# Minibinder design against L-2-amino-thiazoline-4-carboxylic acid hydrolase

The target is L-2-amino-thiazoline-4-carboxylic acid hydrolase from Eubacteriales.

Target sequence: MAIQNEPKIKDDKVTNCLRSAIEQRAEWFYLMNDEAAKLGHDWEEYCRPAIFRCGCFRGDEMLENFEDKSDLKELAEYFMNHPNAKVFEKEIIESTDDVLIQHFFHCPLVAGWQKMTDDEELIAKMCDVAMDGDRGMFSRIPGVDFILEGTVAEGKPYCRLILKKNKEEKSEE

Starting minibinder sequence: QSFYDLMDEIEEAAEDGDDDEELDDLMDELRAQYGPFFGMNNEEKFEEMKQYLKNPPDNFDEFLQFMAMFLF

Structure prediction before any mutation:
Amino acid sequence: MAIQNEPKIKDDKVTNCLRSAIEQRAEWFYLMNDEAAKLGHDWEEYCRPAIFRCGCFRGDEMLENFEDKSDLKELAEYFMNHPNAKVFEKEIIESTDDVLIQHFFHCPLVAGWQKMTDDEELIAKMCDVAMDGDRGMFSRIPGVDFILEGTVAEGKPYCRLILKKNKEEKSEE
Amino acid sequence: QSFYDLMDEIEEAAEDGDDDEELDDLMDELRAQYGPFFGMNNEEKFEEMKQYLKNPPDNFDEFLQFMAMFLF
């Protein structure tokens, strides 16, 4: 798989500065795990639960300001108003009461990892582990399943993130 | 008003140097609209960011780098 991660937006000072901060986080992620592997540790084993917990904290913070914590349309508005929408080049593909589908066309985490290694299998693995942040965040939304249908790190033209009401959801929760 | 439009207005106001009232209003708007995306209420941090914008004058680049640490 050949990773293609070229952003459409290239000449915006604010976007570039925010991307640089995320790219540095990706560089730290790679370097700390590279050193852990040298010490004989399986970095995935501790990174997944740690990143998932971080996602849970961020999800709880996100939902503090929601009128209805399970409202996917309120969530779509939150994502498109978030400063990182331009950073990841997010687009809403579908937004209904029951389904929210987003495509991300650029990933600064992948851009940061590409500065550190040419190993695209490793980049895909680091991306999947980092997605435990999103898994944690979206686990805080009542009655919603998160489905990841491919990523830029896997060689897809975008990351496809799906939030879908499950049939067990109750509107009164 | 998008986050990026607001950043452009803040940069312009900081460059002008004699629009202190406009700069304060713009920073208050930034905190009100986008503060929640930084997690908890960051009133003390926004006051620090105001100081970065005003001292020295025309200090948007330093302000931007300082703010980026709370988004990412």
């Amino acid at each position: 798989m050949a990773i293609q991660n070229e952003p459409k937006i290239k000449d915006d000072k604010v976007t570039n500065c925010l991307r640089s901060a995320i790219e540095q986080r990706a560089e730290w992620f790679y370097l700390m795990n590279d050193e852990a592997a040298k010490l004989g540790h399986d970095w995935e084993e501790y990174c997944r639960p740690a990143i998932f917990r971080c996602g849970c904290f961020r999800g709880d913070e996100m939902l503090e300001n929601f009128e209805d914590k399970s409202d996917l349309k309120e969530l779509a508005e939150y994502f498109m108003n978030h400063p990182n929408a331009k950073v990841f080049e997010k687009e809403i593909i579908e937004s209904t009461d029951d389904v929210l589908i987003q495509h991300f066309f650029h990933c600064p985490l992948v851009a940061g990892w590409q500065k550190m290694t040419d190993d695209e299998e490793l980049i895909a693995k680091m991306c999947d582990v980092a997605m435990d942040g999103d898994r944690g965040m979206f686990s805080r939304i009542p009655g919603v399943d998160f489905i990841l249908e491919g990523t830029v790190a896997e060689g897809k033209p975008y990351c496809r993130l799906i939030l879908k009401k499950n049939k067990e959801e109750k509107s009164e929760e | 008003q998008s986050f990026y439009d607001l950043m452009d207005e803040i940069e312009e106001a900081a460059e002008d140097g004699d629009d202190d009232e406009e700069l304060d209003d713009l920073m208050d708007e930034l905190r009100a609209q986008y503060g929640p995306f930084f997690g908890m209420n960051n009133e003390e941090k926004f006051e620090e960011m105001k100081q970065y914008l005003k001292n020295p004058p025309d200090n948007f680049d330093e302000f931007l780098q300082f703010m980026a640490m709370f988004l990412f």

All structures and outcomes here are computed predictions, not laboratory measurements.

## Binder helices 1 and 2

The first variant carries Y4I, in helix 1 of the binder. The original Y4 lies against target V14, T15 and K86 and hydrogen-bonds to the backbone of target P83. The edit is predicted to be deleterious, so the starting design is kept. I4 still reaches V14 and K86 but loses T15 and the hydrogen bond. Nearby, binder F3 gains contact with target L18, and binder D8 comes close to the like-charged target D12. The likely cost is that isoleucine has neither the reach of the ring nor a hydroxyl to offer the target backbone.

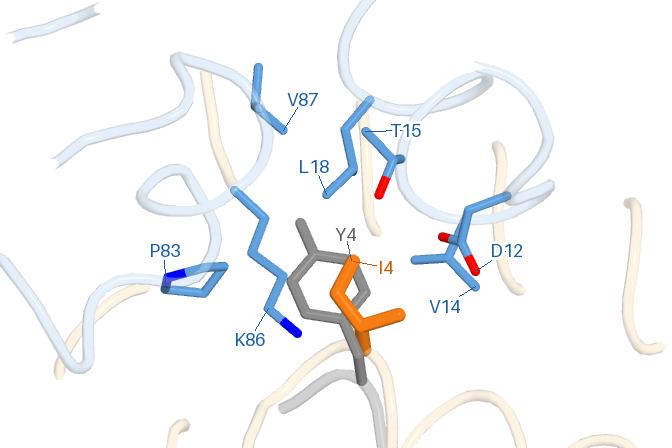
Y4I is shown with the old side chain in gray, the new one in orange and target residues in blue, including V14, T15, P83 and K86. Throughout, dashed lines are the polar contacts of just the one model drawn; the text follows the consensus of the predictions, so the two can differ.

Y4M puts a flexible, unbranched side chain in place of the same tyrosine, which spans target V14, T15, K86 and the P83 backbone. This variant underperforms the starting design by a wide margin in silico and is dropped. The binder cannot be placed on the target with confidence, so there are no new contacts to read. Together with Y4I, the result suggests that hydrophobic character alone does not replace what tyrosine supplies.

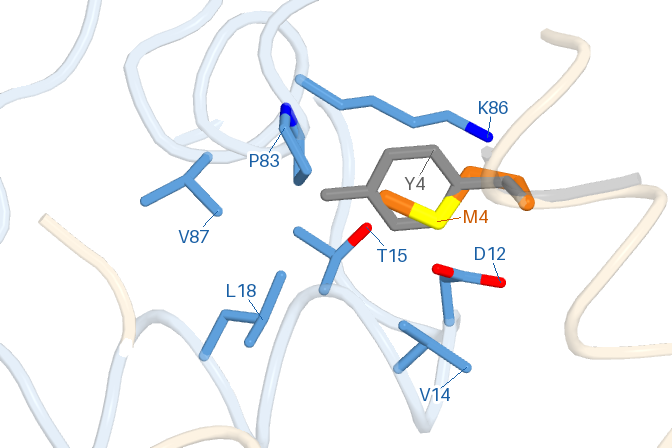
Y4M is shown among target D12, V14, T15, L18, P83, K86 and V87.

In binder helix 2, P36Q replaces a proline that only grazes target N65. The edit is predicted to be beneficial, and this variant becomes the best design so far. Q36 forms a hydrogen bond with N65, plausibly because its longer side chain brings an amide within reach of the target's amide. Removing proline may also relax the local backbone.

Contacts shift elsewhere too. Binder F3 and F60 now meet target V14, and binder L71 meets target H82. Binder Y34 leaves target P83, while binder F72 loses its packing with target L18 and its backbone hydrogen bond to target R25. The gain may therefore owe something to this resettling as well as to the new bond.

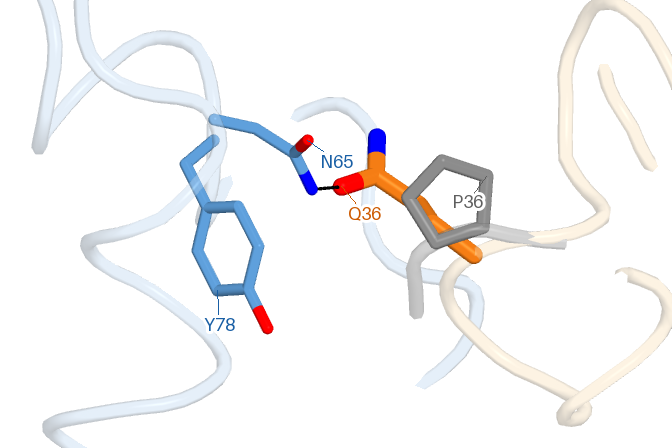
P36Q is shown beside target N65 and Y78.

With Q36 carried forward, the next variant adds M7Q in helix 1, where the methionine rests against target V14. The change is predicted to be severely damaging and is not kept. No reliable bound arrangement emerges. Glutamine is close to methionine in size, so polarity is the probable cause: a valine side chain offers an amide no hydrogen bonds to replace those it makes with water.

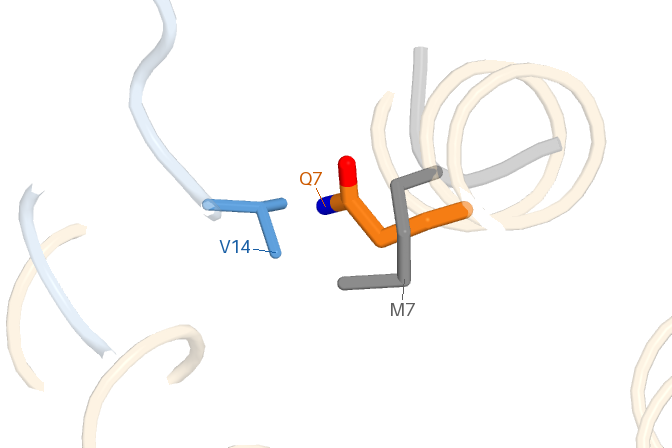
M7Q is shown next to target V14.

## Binder helix 4 and the C-terminal loop

Q65E introduces a negative charge in binder helix 4, at a glutamine that makes only glancing contact with target C17 in the best design so far. The edit is predicted to be neutral, and Q65 stays. E65 brushes C17 just as lightly. The position seems peripheral enough that an amide and a carboxylate of similar shape serve equally well.

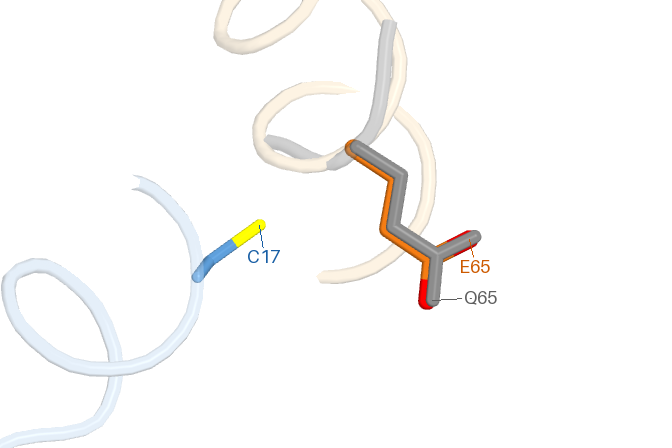
Q65E is shown near target C17.

F72Q exchanges the binder's C-terminal phenylalanine for a polar residue. In the best design so far, F72 leans on target R58 and hydrogen-bonds to it through its own backbone. The variant outperforms that design in silico and takes its place, so later edits build on both P36Q and F72Q. The R58 contacts are gone, and the backbone of Q72 bonds to target H82 instead. Because the glutamine side chain does not make this bond, its effect is probably indirect. A polar terminus may sit more comfortably in solvent and let the loop settle differently.

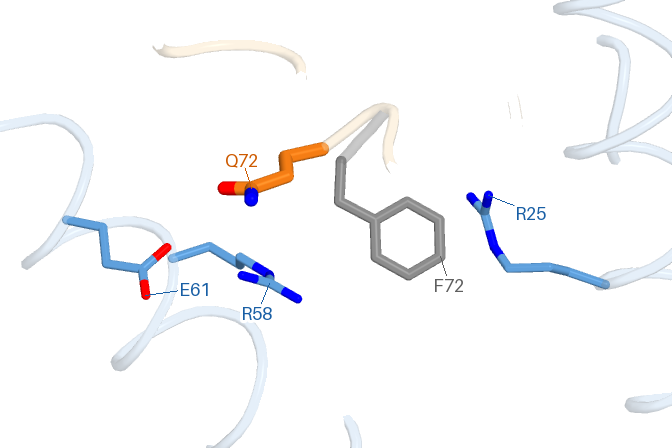
F72Q is shown with target R25, R58 and E61.

Back in helix 4, M69Q alters a binder methionine that has no consistent contact with the target. The edit is predicted to be tolerated but brings no gain, and it is not carried forward. Q69 finds no steady partner either. The same substitution is very costly at binder position 7, which suggests that its effect depends on whether the side chain faces a nonpolar part of the target.

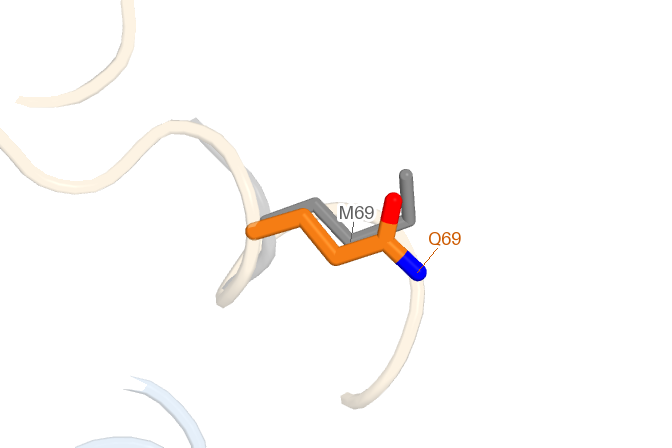
M69Q is shown with no target residue close enough to draw.

## The target helix from K13 to A21

E11F places an aromatic ring in binder helix 1, where the glutamate forms a salt bridge with target K13. In silico, the variant heavily underperforms the best design so far, and E11 is retained. The modelled complex is too uncertain to assign contacts to F11. Phenylalanine cannot form a salt bridge, so the lost charge pairing is a likely cause, although the added hydrophobic bulk could also contribute.

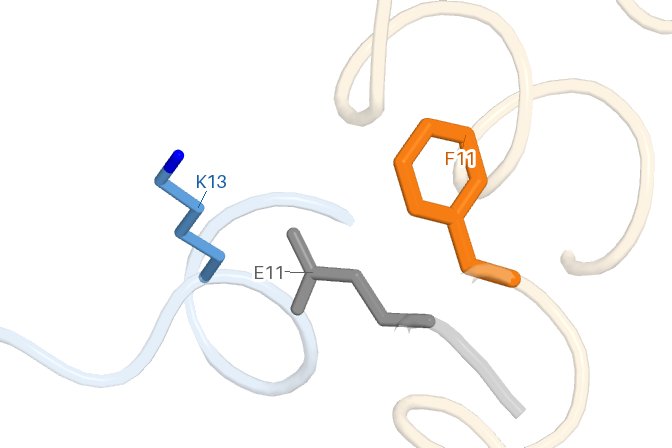
E11F is shown beside target K13.

F60Y adds a hydroxyl to a ring in binder helix 4 that sits against target K13 and V14. The predicted effect is neutral, and F60 remains. Y60 keeps the contact with K13 but no longer packs against V14. That loss may matter little because binder F3, Y4, M7 and L64 also surround the valine.

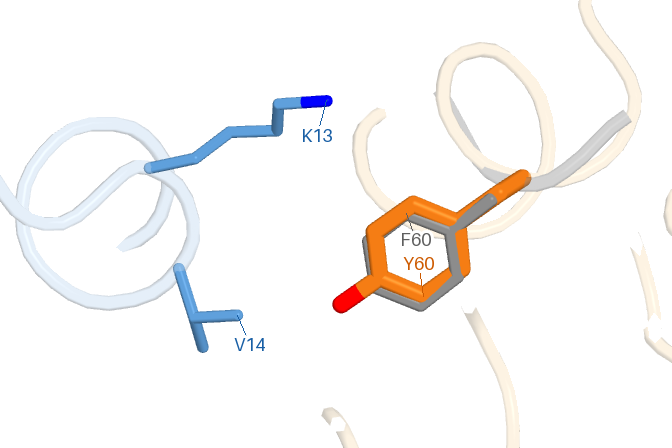
F60Y is shown with target K13 and V14.

Further along helix 4, A68M enlarges a binder alanine that lies just within reach of target C17, L18 and A21. This edit is predicted to be strongly deleterious and is discarded. M68 does pack against C17 and L18, but binder Y4 and L71 both lose their packing with target P83. A reasonable reading is that alanine lets the two helices approach closely, whereas methionine acts as a wedge and shifts the binder. Light contact does not necessarily mean that there is a cavity to fill.

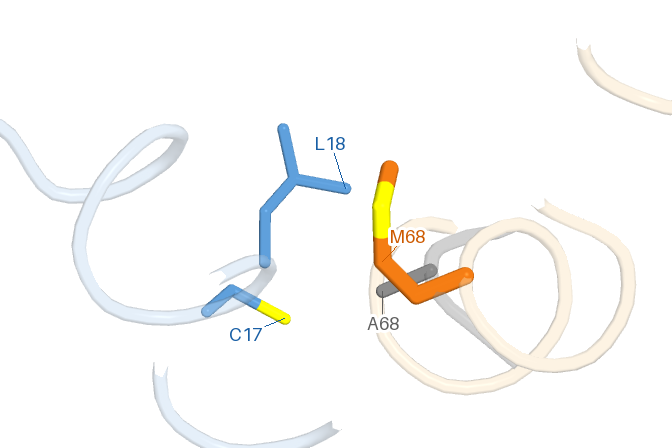
A68M is shown against target C17 and L18.

## The surface around target P83 and its flanks

L71T puts a smaller, polar residue in the binder's C-terminal loop, where leucine nestles among target L18, H82 and P83. The variant underperforms the best design so far in silico, so L71 is kept. T71 makes only faint contact with target L18, H82 and N84, and the packing with P83 disappears. Threonine branches close to the backbone and is probably too short to fill the space that leucine occupies.

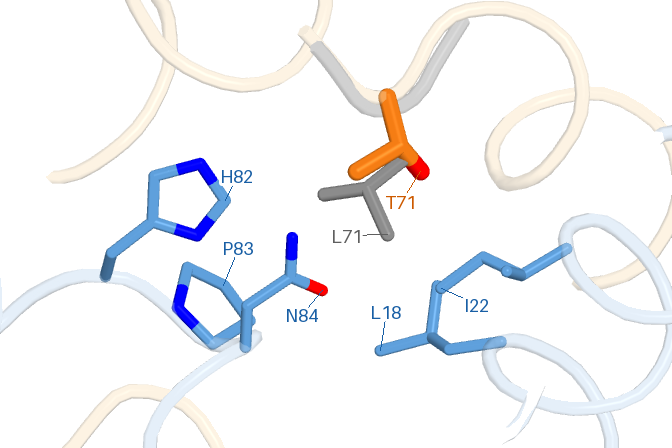
L71T is shown among target L18, I22, H82, P83 and N84.

D25E lengthens an acidic side chain in binder helix 2 that has no stable partner on the target. The outcome is predicted to be neutral, and the edit is not adopted. E25 likewise stays out of steady contact, as might be expected of a conservative change at such a position. The backbone hydrogen bond from binder Q72 to target H82 is lost with no evident penalty, which suggests that this bond alone does not explain the benefit of F72Q.

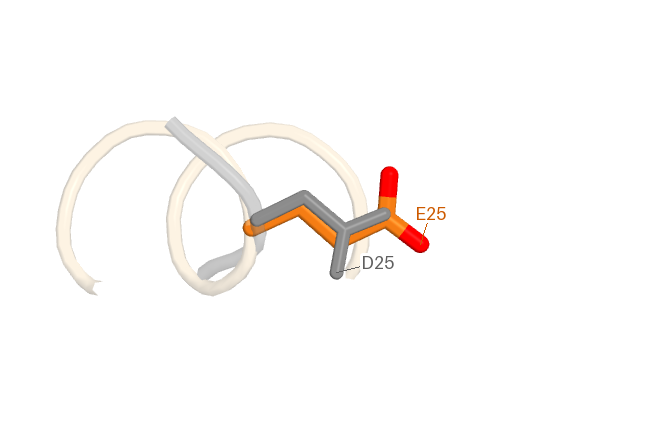
D25E is shown without target residues, as none lies near enough.

Y4V brings a small, branched side chain to binder helix 1. In the best design so far, Y4 packs against target V14, T15, P83 and K86 and hydrogen-bonds to the P83 backbone. The substitution is predicted to be highly damaging, and tyrosine stays. V4 touches target D12, V14 and K86, but has no hold on T15 or P83.

Elsewhere, binder F3, Y34 and Q65 gain contact with target L18, P83 and C17, respectively, while binder F60 leaves target V14 and binder Q72 loses its bond to target H82. The added contacts evidently do not compensate. Isoleucine, methionine and valine all lack both the ring and the hydroxyl, so these variants point to the value of tyrosine without separating the two features.

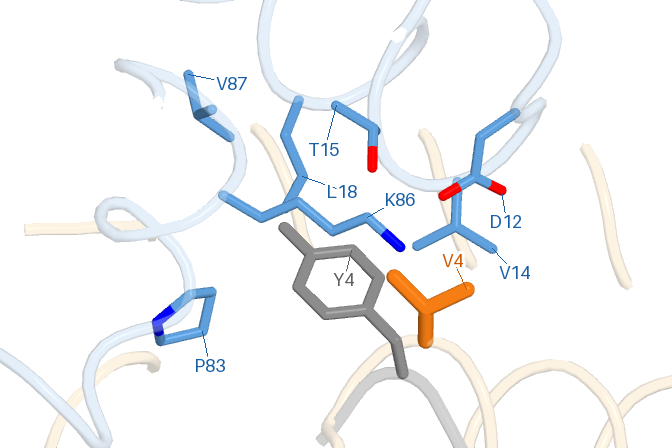
Y4V is shown with nearby target residues, including D12, V14, T15, P83 and K86.

In binder helix 2, F37Y adds a hydroxyl to a phenylalanine cradled by target Y78, N81, H82 and P83. The edit is predicted to be tolerated, with no advantage, so the best design so far keeps F37. Y37 preserves all of that packing and adds a hydrogen bond to the backbone of target Y78. The new bond may do no more than repay the cost of taking the hydroxyl out of water.

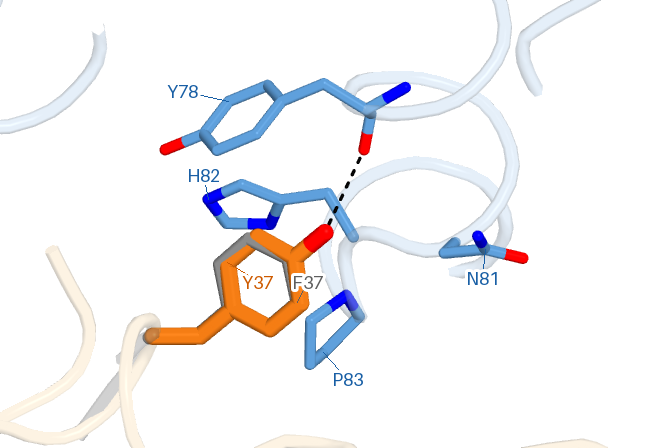
F37Y is shown with target Y78, N81, H82 and P83.

On the flank formed by binder helix 4, L64M replaces a leucine that lies across target K13, V14 and C17. This variant underperforms in silico and is set aside. M64 touches the same residues, so the contacts do not readily explain the result. The bond from binder Q72 to target H82 is lost, but that also happens with the neutral D25E. Leucine may simply fit more snugly, or cost less to hold still than the more flexible methionine.

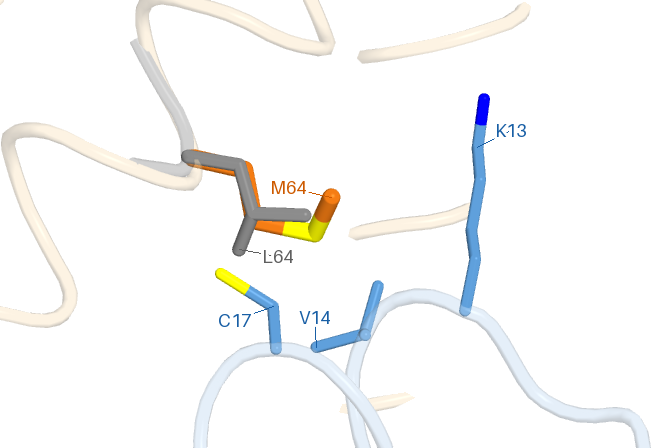
L64M is shown against target K13, V14 and C17.

F37S substitutes a small, polar side chain for the binder ring that contacts target Y78, N81, H82 and P83. The change is predicted to be deleterious and is not retained. S37 hydrogen-bonds to H82, but the ring's packing is gone. Binder S2 now touches target N81, and binder F3 meets target L18 and forms a backbone-to-backbone hydrogen bond with N81. Meanwhile, binder Y4 loses target T15, and binder L71 loses target H82 and P83. Since tyrosine is tolerated here and serine is not, broad aromatic packing appears to matter more than a hydrogen bond.

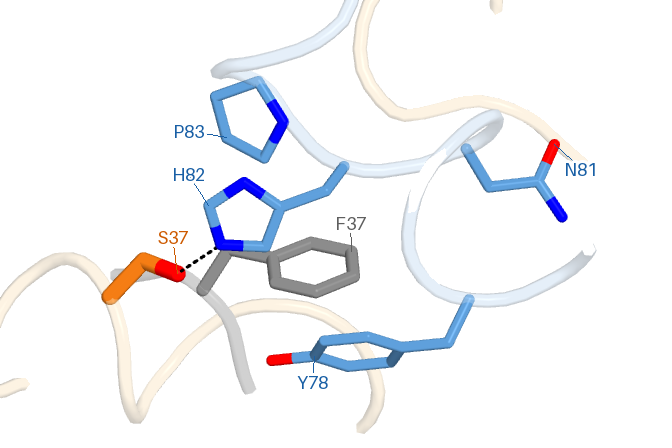
F37S is shown beside target Y78, N81, H82 and P83.

L71V shortens the binder leucine that fits between target L18, H82 and P83, while keeping it nonpolar. The variant underperforms the best design so far by a large margin in silico, and L71 stays. Like threonine, V71 only skims target L18, H82 and N84. Both replacements are short and branch at the beta carbon, but only threonine is polar, so the shared problem is more likely reach and shape than polarity. The contacts do not show why valine fares worse.

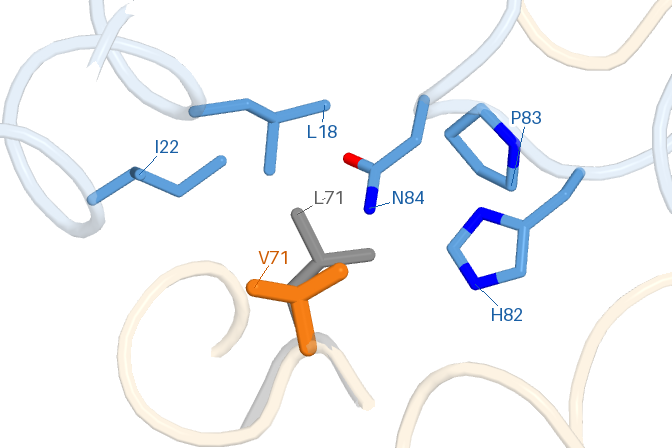
L71V is shown among target L18, I22, H82, P83 and N84.

## The whole interface

The best design overall carries P36Q and F72Q. It far outperforms the starting design in silico, and its interface is predicted with confidence.

Final minibinder sequence: QSFYDLMDEIEEAAEDGDDDEELDDLMDELRAQYGQFFGMNNEEKFEEMKQYLKNPPDNFDEFLQFMAMFLQ

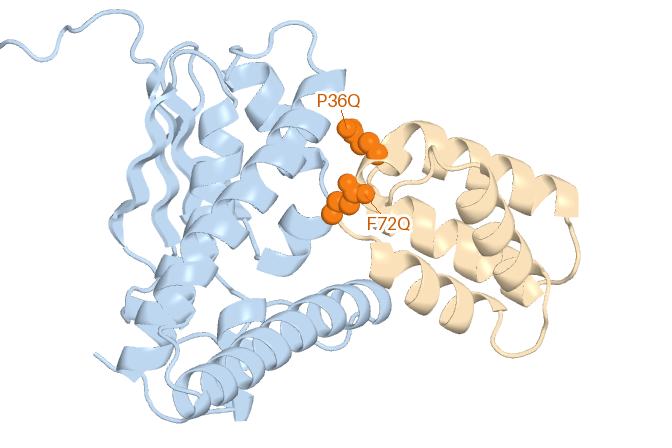
The final complex is shown with the target in pale blue, the binder in pale orange and the side chains changed by P36Q and F72Q as orange spheres.

The predictions favor a binder that covers two neighboring parts of this target: the helix bearing K13, V14, C17 and L18, and the stretch from Y78 to K86 centered on P83. Binder Y4 and L71 each bridge these parts, and every replacement tried for them underperforms. Position 4 is best served by tyrosine, which combines broad packing with a hydrogen bond to the target backbone, and position 71 by a nonpolar side chain with the reach of leucine. Position 37 favors an aromatic ring, either phenylalanine or tyrosine. Binder F3 and F38 also rest on target P83, though no variant tests them.

Along the target helix, the predictions favor methionine at binder position 7 and leucine at 64 against V14, with either phenylalanine or tyrosine at 60 and a small residue at 68. Target K13 is paired with binder E11 and D61, of which only E11 is tested and appears important. Glutamine is predicted to be advantageous at binder position 36, where it bonds to target N65 and packs against target Y78, and at the terminal position 72. Binder positions 25, 65 and 69 accept the edits tried without gaining from them.

The changes to avoid, according to these predictions, are removing the ring at binder position 4 or 37, shortening L71, making position 7 polar, trading the acid at 11 for a hydrophobic ring, and adding bulk at 68. Even the mild exchange of leucine for methionine at 64 is disfavored. An extra contact or hydrogen bond is not expected to help if it disturbs the existing packing around target V14 and P83.